# Mutating a minibinder against a bacterial thioesterase domain

The target is a bacterial thioesterase domain-containing protein.

Target sequence: MTMEKRIYYHDTDAGGVVYYANYLKYLEEARTEFLEKRKLSVKSFHERGMLYAVRKCTVTYKSPARYGDILLCDAQLQAVTAAQLIFKQHIHEKHTGRLLVEAEVTLVSLNKDFKPTQIPDDLKEKLLAKP

Starting binder sequence: HKRYRVEVPDFELARPDNGSGWWPLVLAFALVQPELKELKRSASEIKVEMDFEYQPDGRVRVRFRIEASDDD

Folding the sequences together gives this model.
């Protein structure tokens, strides 16, 4: 599952290099697309009384993106546990195929008291289904 | 080859937010942006690990670990 992202000046510092923090936004957008293709959303979790929250995020920055680049941002669901989702993600530059960023993002289902809570089986089935 | 450990103080986010929760994280990253750029001048890759600890009152503590490597 892959999302395209065009880089504009507001994504970059004065030297035309994308701010490191902005990659987190692109990664989140790709995960959102992953959910939507499965007819899920953050709202779907909220309606079940669950918070869909980042537990751990590891990002490896290999090469910078620059103004005018088009990025290919993906999201692959590696695992679903009782309360966690583990995504592997990559960001490539479209023209060259150069790998810019790779990431592992662990999300957790939390209840209203901010404690881990089990993901319902019907949501797990949708997460694991092909879109 | 080289590892650079940068100490980043823990950040408390006022509220976890699944859809727009990245704004406090974006601000946290802005604080370390100059360090990341400096590290990248001499390293082939930068690895940033973030752990999120959610509090009962809805605040979140974020811990950063930043490492620079020459490994491809």
């Amino acid at each position: 599952m892959t999302m395209e992202k065009r880089i504009y000046y507001h994504d970059t510092d004065a030297g035309g290099v994308v701010y490191y923090a902005n990659y987190l936004k692109y990664l989140e957008e790709a995960r959102t697309e992953f959910l939507e293709k499965r007819k899920l959303s953050v709202k779907s979790f909220h309606e079940r009384g669950m918070l869909y929250a980042v537990r751990k995020c590891t990002v490896t920055y290999k090469s910078p993106a620059r103004y005018g680049d088009i990025l290919l941002c993906d999201a692959q669901l590696q695992a679903v546990t009782a309360a966690q989702l583990i995504f592997k993600q990559h960001i490539h530059e479209k023209h060259t195929g150069r790998l810019l960023v790779e990431a592992e993002v662990t999300l957790v289902s939390l209840n209203k008291d901010f404690k881990p809570t089990q993901i319902p089986d019907d949501l797990k089935e949708k997460l694991l289904a092909k879109p | 080859h080289k590892r650079y450990r940068v100490e980043v103080p823990d950040f408390e986010l006022a509220r976890p937010d699944n859809g727009s929760g990245w704004w406090p994280l974006v601000l946290a990253f802005a604080l370390v942006q100059p360090e990341l750029k400096e590290l990248k001048r001499s390293a082939s890759e930068i690895k940033v690990e973030m752990d999120f600890e959610y509090q009962p009152d809805g605040r979140v503590r974020v811990r950063f670990r930043i490492e620079a490597s020459d490994d491809d």

All structures and effects on binding described here are computed predictions, not measurements.

## 1. Leu25Asn + Leu36Phe + Glu45Asn + Glu49Ala

Problem: Binder Leu25 touches target Leu24, and binder Leu36 touches target Tyr20. Binder Glu45 forms a salt bridge with target Lys62, while binder Glu49 makes little contact. What happens when all four change?

Solution: The candidate ranks worse, so the starting design remains the parent sequence. The contact at position 25 and the salt bridge disappear, and the binder shifts. Either loss may contribute.

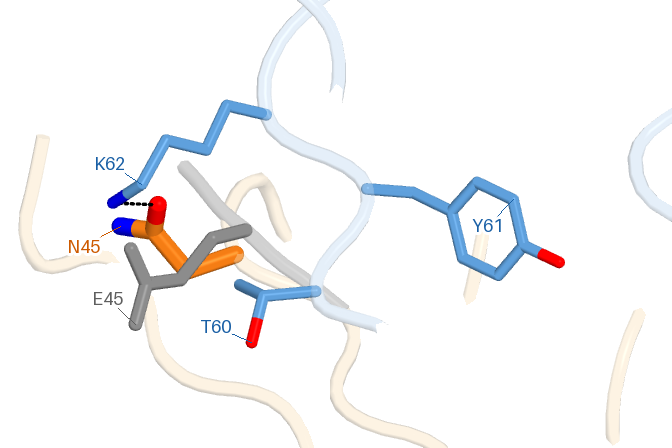
Glu45Asn beside target Thr60, Tyr61 and Lys62, with the old side chain gray, the new one orange and target residues blue. Throughout, dashed lines are the polar contacts of just the one model drawn; the text counts only contacts that most of the models share.

## 2. Ile46Val

Problem: Binder Ile46 shares a backbone hydrogen bond with target Tyr61. Does a smaller side chain matter?

Solution: The ranking is about the same, and the parent sequence stays. Valine keeps the bond, probably because it suits a strand much as isoleucine does.

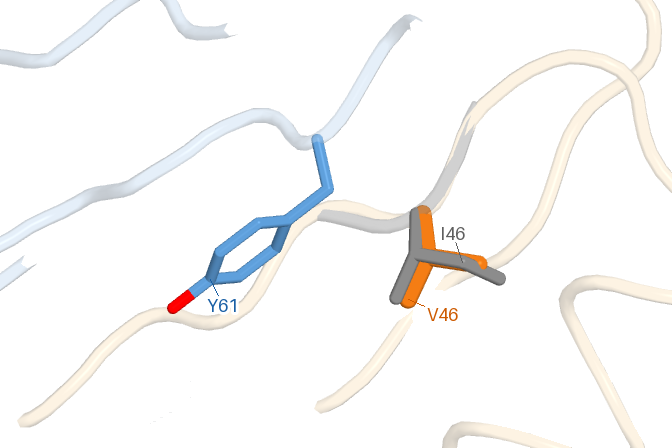
Ile46Val beside target Tyr61.

## 3. Asn18Gln + Phe29Leu + Leu36His + Ile46Asn

Problem: Binder Asn18 touches target Leu51, binder Phe29 and Leu36 meet target Tyr20, and binder Ile46 pairs with target Tyr61. How do their replacements fare?

Solution: This candidate is expected to be a weaker binder and is dropped. Binder Asn46 adds a hydrogen bond to target Tyr20, but the other mutated positions lose steady contact, which plausibly outweighs it.

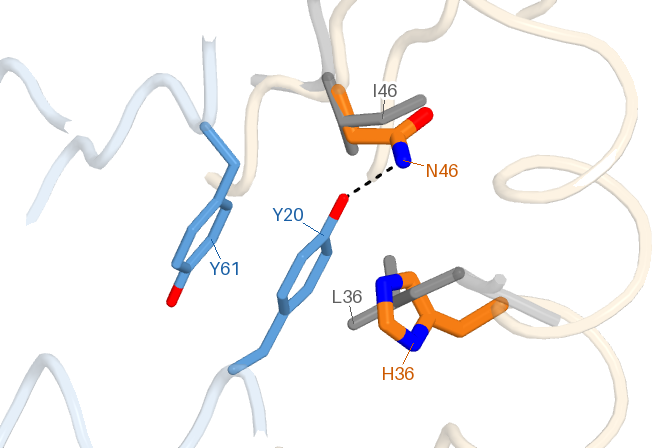
Ile46Asn and Leu36His near target Tyr20 and Tyr61.

## 4. Gly58Arg

Problem: Binder Gly58 only grazes target Phe114. What does a long side chain do here?

Solution: The ranking hardly moves, leaving the parent sequence in place. Arginine rests against target Phe114, a contact that apparently adds little.

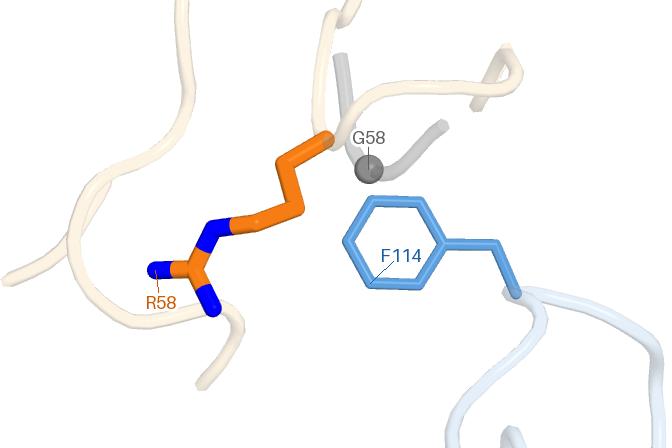
Gly58Arg beside target Phe114.

## 5. Trp22Asp

Problem: Trp22, in the binder's helix, scarcely reaches target Glu28. What follows from a small, acidic replacement?

Solution: Predicted binding is essentially unchanged, and the candidate is set aside. Aspartate forms a salt bridge with target Arg31 but lies near the negative target Glu28, so attraction and repulsion may cancel.

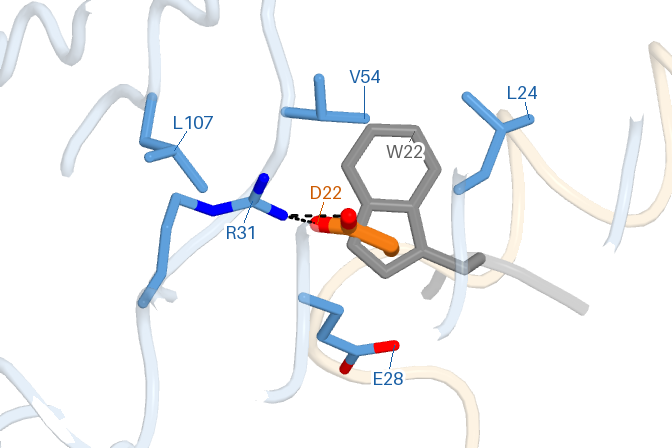
Trp22Asp near target Glu28 and Arg31, with the old binder laid onto the new pose.

## 6. Gly21Pro + Trp22Asp

Problem: Binder Gly21 sits in a loop without steady target contact, next to Trp22, which grazes target Glu28. What if proline accompanies the aspartate?

Solution: The pair ranks better and becomes the parent sequence. Binder Pro21 nestles against target Val42 and Tyr52 and makes a backbone hydrogen bond with target Val54, while binder Asp22 again pairs with target Arg31. Since aspartate alone changes little, proline likely supplies the gain, perhaps by stiffening the loop against a nonpolar patch.

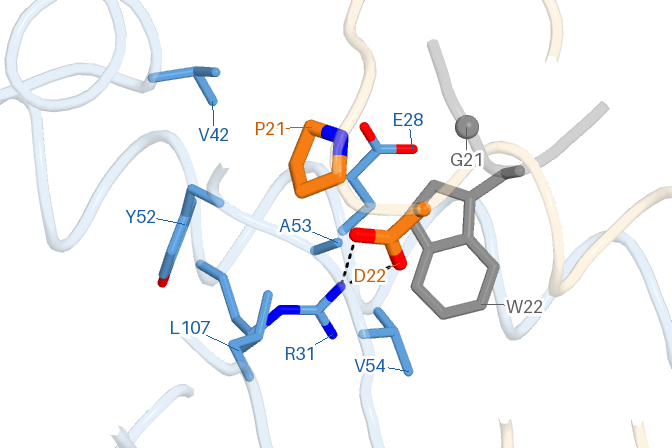
Gly21Pro and Trp22Asp near target Arg31, Val42, Tyr52 and Val54, with the old binder laid onto the new pose.

## 7. Val48Thr + Phe52Gln

Problem: On the binder's strand, Val48 pairs with target Val59, and binder Phe52 lies against target Val54 and Arg55. How do polar side chains compare?

Solution: They rank worse and are not kept. Backbone pairing survives, and new hydrogen bonds reach the backbones of target Val59 and Val54. These may not repay the cost of taking polar groups out of water.

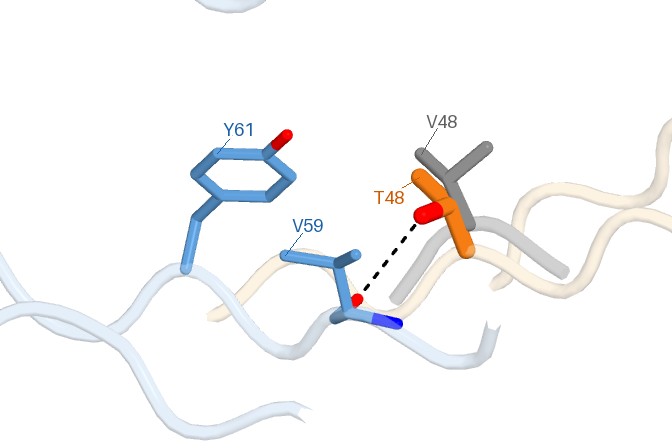
Val48Thr beside target Val59 and Tyr61.

## 8. Val26Trp + Ser44Gln + Glu45Gln + Asp51Gln

Problem: Binder Val26 and Ser44 make little contact, while binder Glu45 and Asp51 form salt bridges with target Lys62 and Arg55, respectively. What is the net effect of mutating them?

Solution: The candidate ranks about level with the parent sequence, which stays. The salt bridges vanish, while binder Trp26 gains contact with target Ala21 and Lys25, possibly compensating.

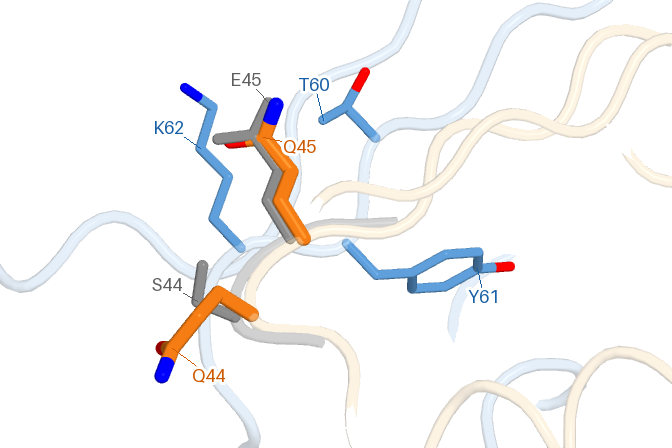
Glu45Gln and Ser44Gln near target Thr60, Tyr61 and Lys62.

## 9. Val26His

Problem: Val26, on the binder's helix, has no lasting target contact. What does histidine do there?

Solution: The result is expected to be a stronger binder and becomes the parent sequence. Histidine lies against target Leu24 and Lys25 and hydrogen-bonds to target Glu28. Its polar ring likely suits this partly nonpolar, partly charged helix face.

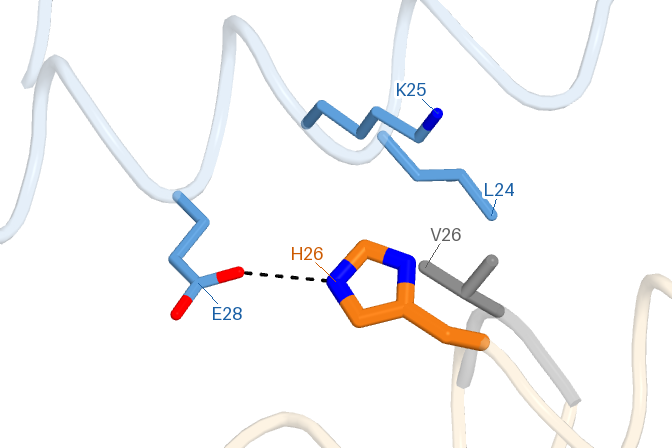
Val26His beside target Leu24, Lys25 and Glu28.

## 10. Leu36Val

Problem: Binder Leu36 now only brushes target Tyr20. Does shortening it make a difference?

Solution: The ranking barely changes, so leucine stays. Valine touches target Tyr20, but binder Lys40 loses its salt bridge with target Asp13, suggesting a trade of contacts.

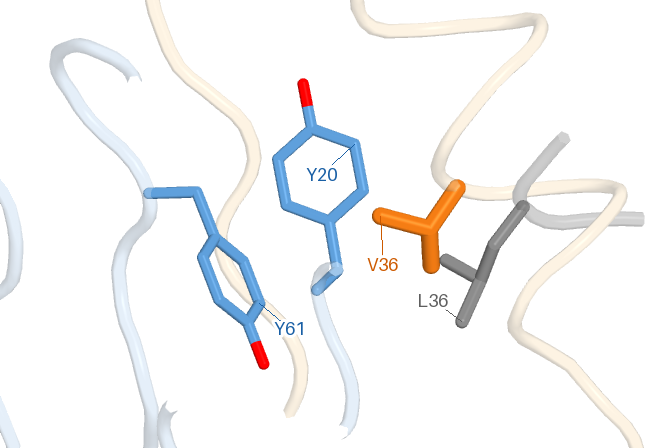
Leu36Val near target Tyr20 and Tyr61.

## 11. Asp22Ser + Leu25Asp + Phe29Leu + Leu36Phe

Problem: Binder Asp22 pairs with target Arg31, and binder Leu25 touches target Leu24 and Cys57. Binder Phe29 rests on target Tyr20, which binder Leu36 brushes. How does this altered helix fare?

Solution: It ranks worse and is discarded. The salt bridge goes, as do the hydrogen bonds made by binder Pro21 and His26. Binder Asp25 brings a charge onto nonpolar surface near target Glu28, a plausible but unisolated cause.

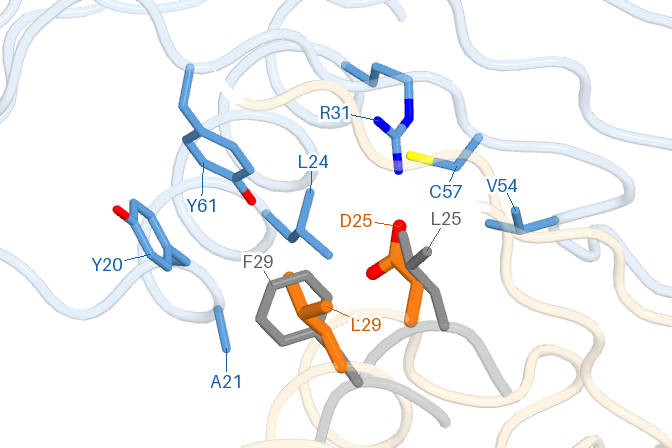
Phe29Leu and Leu25Asp near target Tyr20, Leu24, Val54 and Cys57.

## 12. Glu49Thr

Problem: Binder Glu49 forms a salt bridge with target Lys56. What happens without its charge?

Solution: Expected binding is similar, and the parent sequence stands. Threonine still touches target Lys56 and hydrogen-bonds to target Thr58, which may replace the lost attraction.

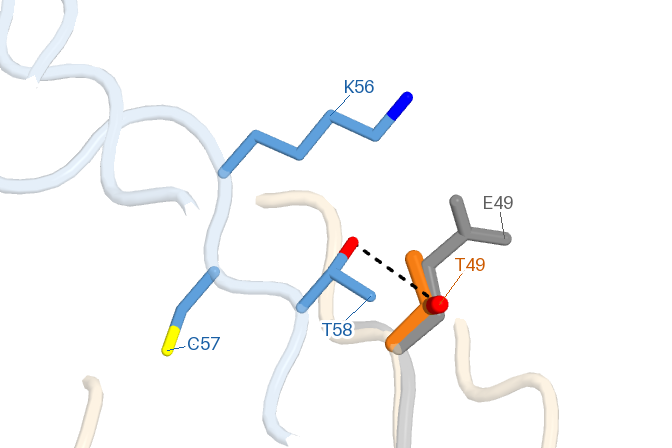
Glu49Thr beside target Lys56, Cys57 and Thr58.

## 13. Phe29Gly

Problem: Binder Phe29 sits among target Tyr20, Ala21, Leu24 and Tyr61. What does removing its side chain do?

Solution: The candidate ranks about the same and is not adopted. Glycine makes only faint contact, while binder Gln33 gains a hydrogen bond to the backbone of target Tyr20. The contacts do not readily explain why losing the ring costs so little.

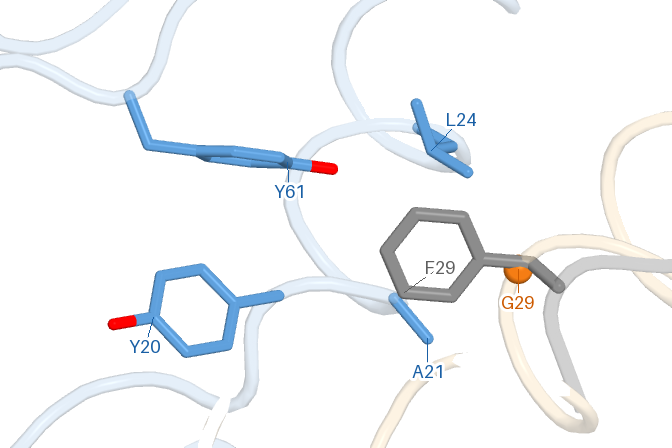
Phe29Gly among target Tyr20, Ala21, Leu24 and Tyr61.

## 14. Leu25Phe + Phe29Tyr + Lys47Arg + Gly58Ala

Problem: Binder Leu25 and Phe29 both touch target Leu24, binder Lys47 meets target Thr58, and binder Gly58 grazes target Phe114. What if each grows?

Solution: The candidate ranks far worse, and the parent sequence is retained. Yet contacts persist, and binder Tyr29 adds a hydrogen bond to target Tyr61. Crowding around the helix is conceivable, but the contacts do not account for the drop.

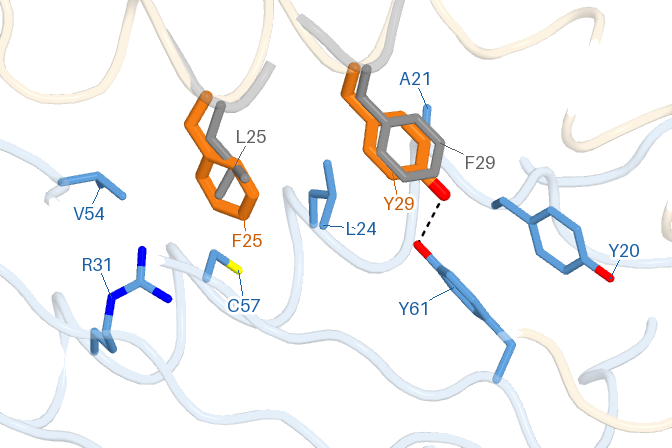
Phe29Tyr and Leu25Phe near target Leu24, Val54, Cys57 and Tyr61.

## 15. Arg15Leu + Phe29Gln + Met50Leu + Tyr54Trp

Problem: Binder Arg15, Phe29, Met50 and Tyr54 have contacts that include target Phe114, Tyr61, Cys57 and Val54, respectively. How does replacing them affect the ranking?

Solution: A weaker binder is expected, so none is kept. Binder Leu15 gains contact with target Leu51, but the other positions lose their packing against target Tyr61, Cys57 and Val54. A looser overall fit may be responsible.

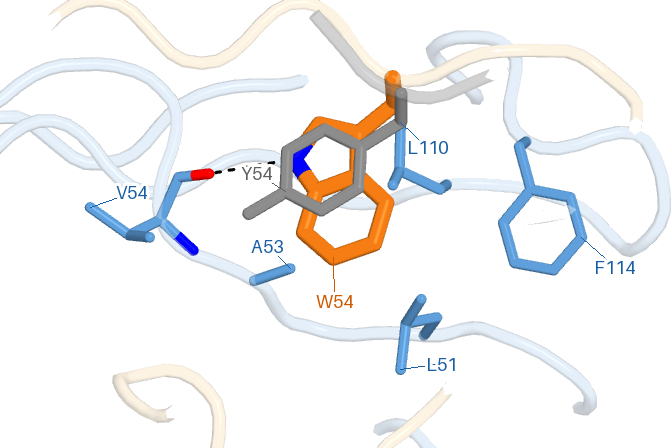
Tyr54Trp near target Ala53, Val54, Leu110 and Phe114.

## 16. Lys47Gln + Phe52Leu + Gln55Tyr + Gly58Arg

Problem: Binder Lys47 touches target Thr58, binder Phe52 meets target Val54 and Arg55, and binder Gln55 and Gly58 skim target Phe114. What do these mutations do together?

Solution: They rank better, and all enter the parent sequence. Binder Gln47 hydrogen-bonds to target Thr60, and binder Leu52 keeps the backbone pairing with target Arg55. Binder Glu49 also bonds to target Thr58, and binder Pro56 reaches target Phe114. A closer match between the strands may explain the gain, though no single mutation can be credited.

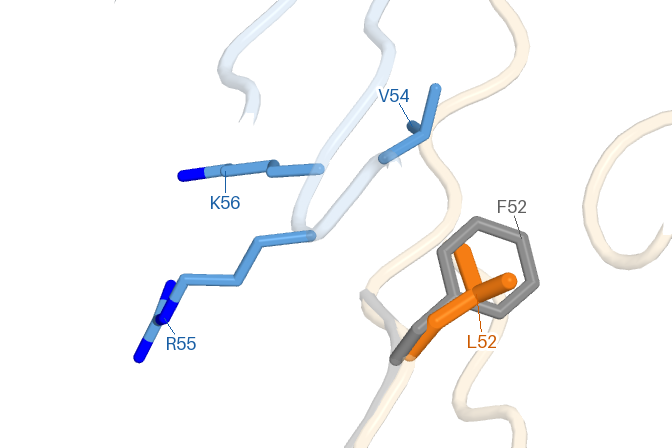
Phe52Leu beside target Val54, Arg55 and Lys56.

## 17. Leu36Val + Glu45Arg + Gln47Gly + Glu49Lys

Problem: Binder Leu36 touches target Tyr20, and binder Gln47 bonds to target Thr60. Binder Glu45 and Glu49 pair with target Lys62 and Lys56. What comes of shrinking the first two and reversing both charges?

Solution: This candidate ranks worse and is dropped. Valine keeps its contact, but the hydrogen bond and salt bridges are lost. Positive side chains probably suit this lysine-bearing stretch of the target poorly.

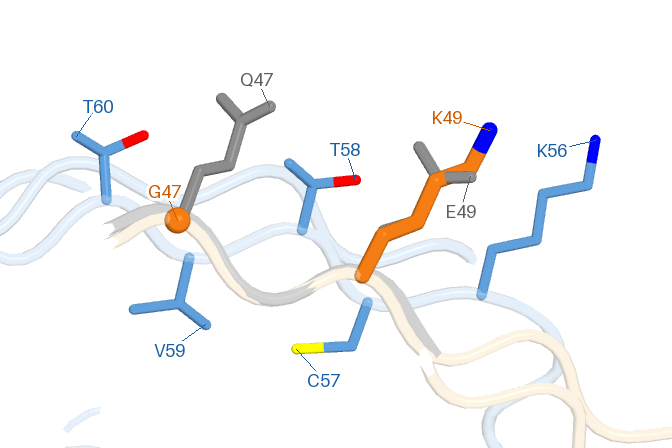
Glu49Lys and Gln47Gly near target Lys56, Thr58 and Thr60.

## What the predictions favor

The best design is candidate 16, which carries Gly21Pro + Trp22Asp + Val26His + Lys47Gln + Phe52Leu + Gln55Tyr + Gly58Arg and ranks far better than the start.

Final sequence: HKRYRVEVPDFELARPDNGSPDWPLHLAFALVQPELKELKRSASEIQVEMDLEYYPDRRVRVRFRIEASDDD

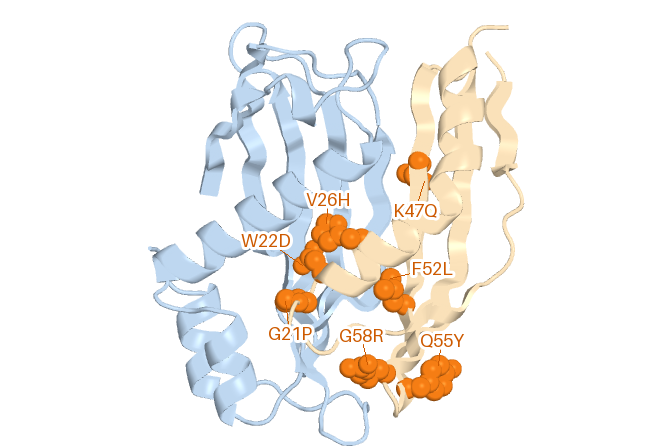
The final complex, with the target pale blue, the binder pale orange and side chains that differ from the start as orange spheres.

The predictions favor a binder strand whose positions 46, 48, 50 and 52 pair through the backbone with target Tyr61, Val59, Cys57 and Arg55. The best design keeps these binder positions nonpolar, with Tyr54 extending the packing. Between and beside them, binder Glu45, Gln47 and Glu49 meet the target's lysines and threonines, although either acid can be neutralized in some candidate at little cost.

In the binder's loop and helix, the clearest predicted gains come from proline at 21, tested alongside Asp22, and histidine at 26. Leucine is the safest choice at 25, while binder Phe29 matters less than its contacts suggest.

The predictions disfavor combinations that put polar or bulkier residues at binder position 25, polar residues at both 48 and 52, or positive charges at 45 and 49. Each warning comes from grouped mutations, so individual blame remains uncertain.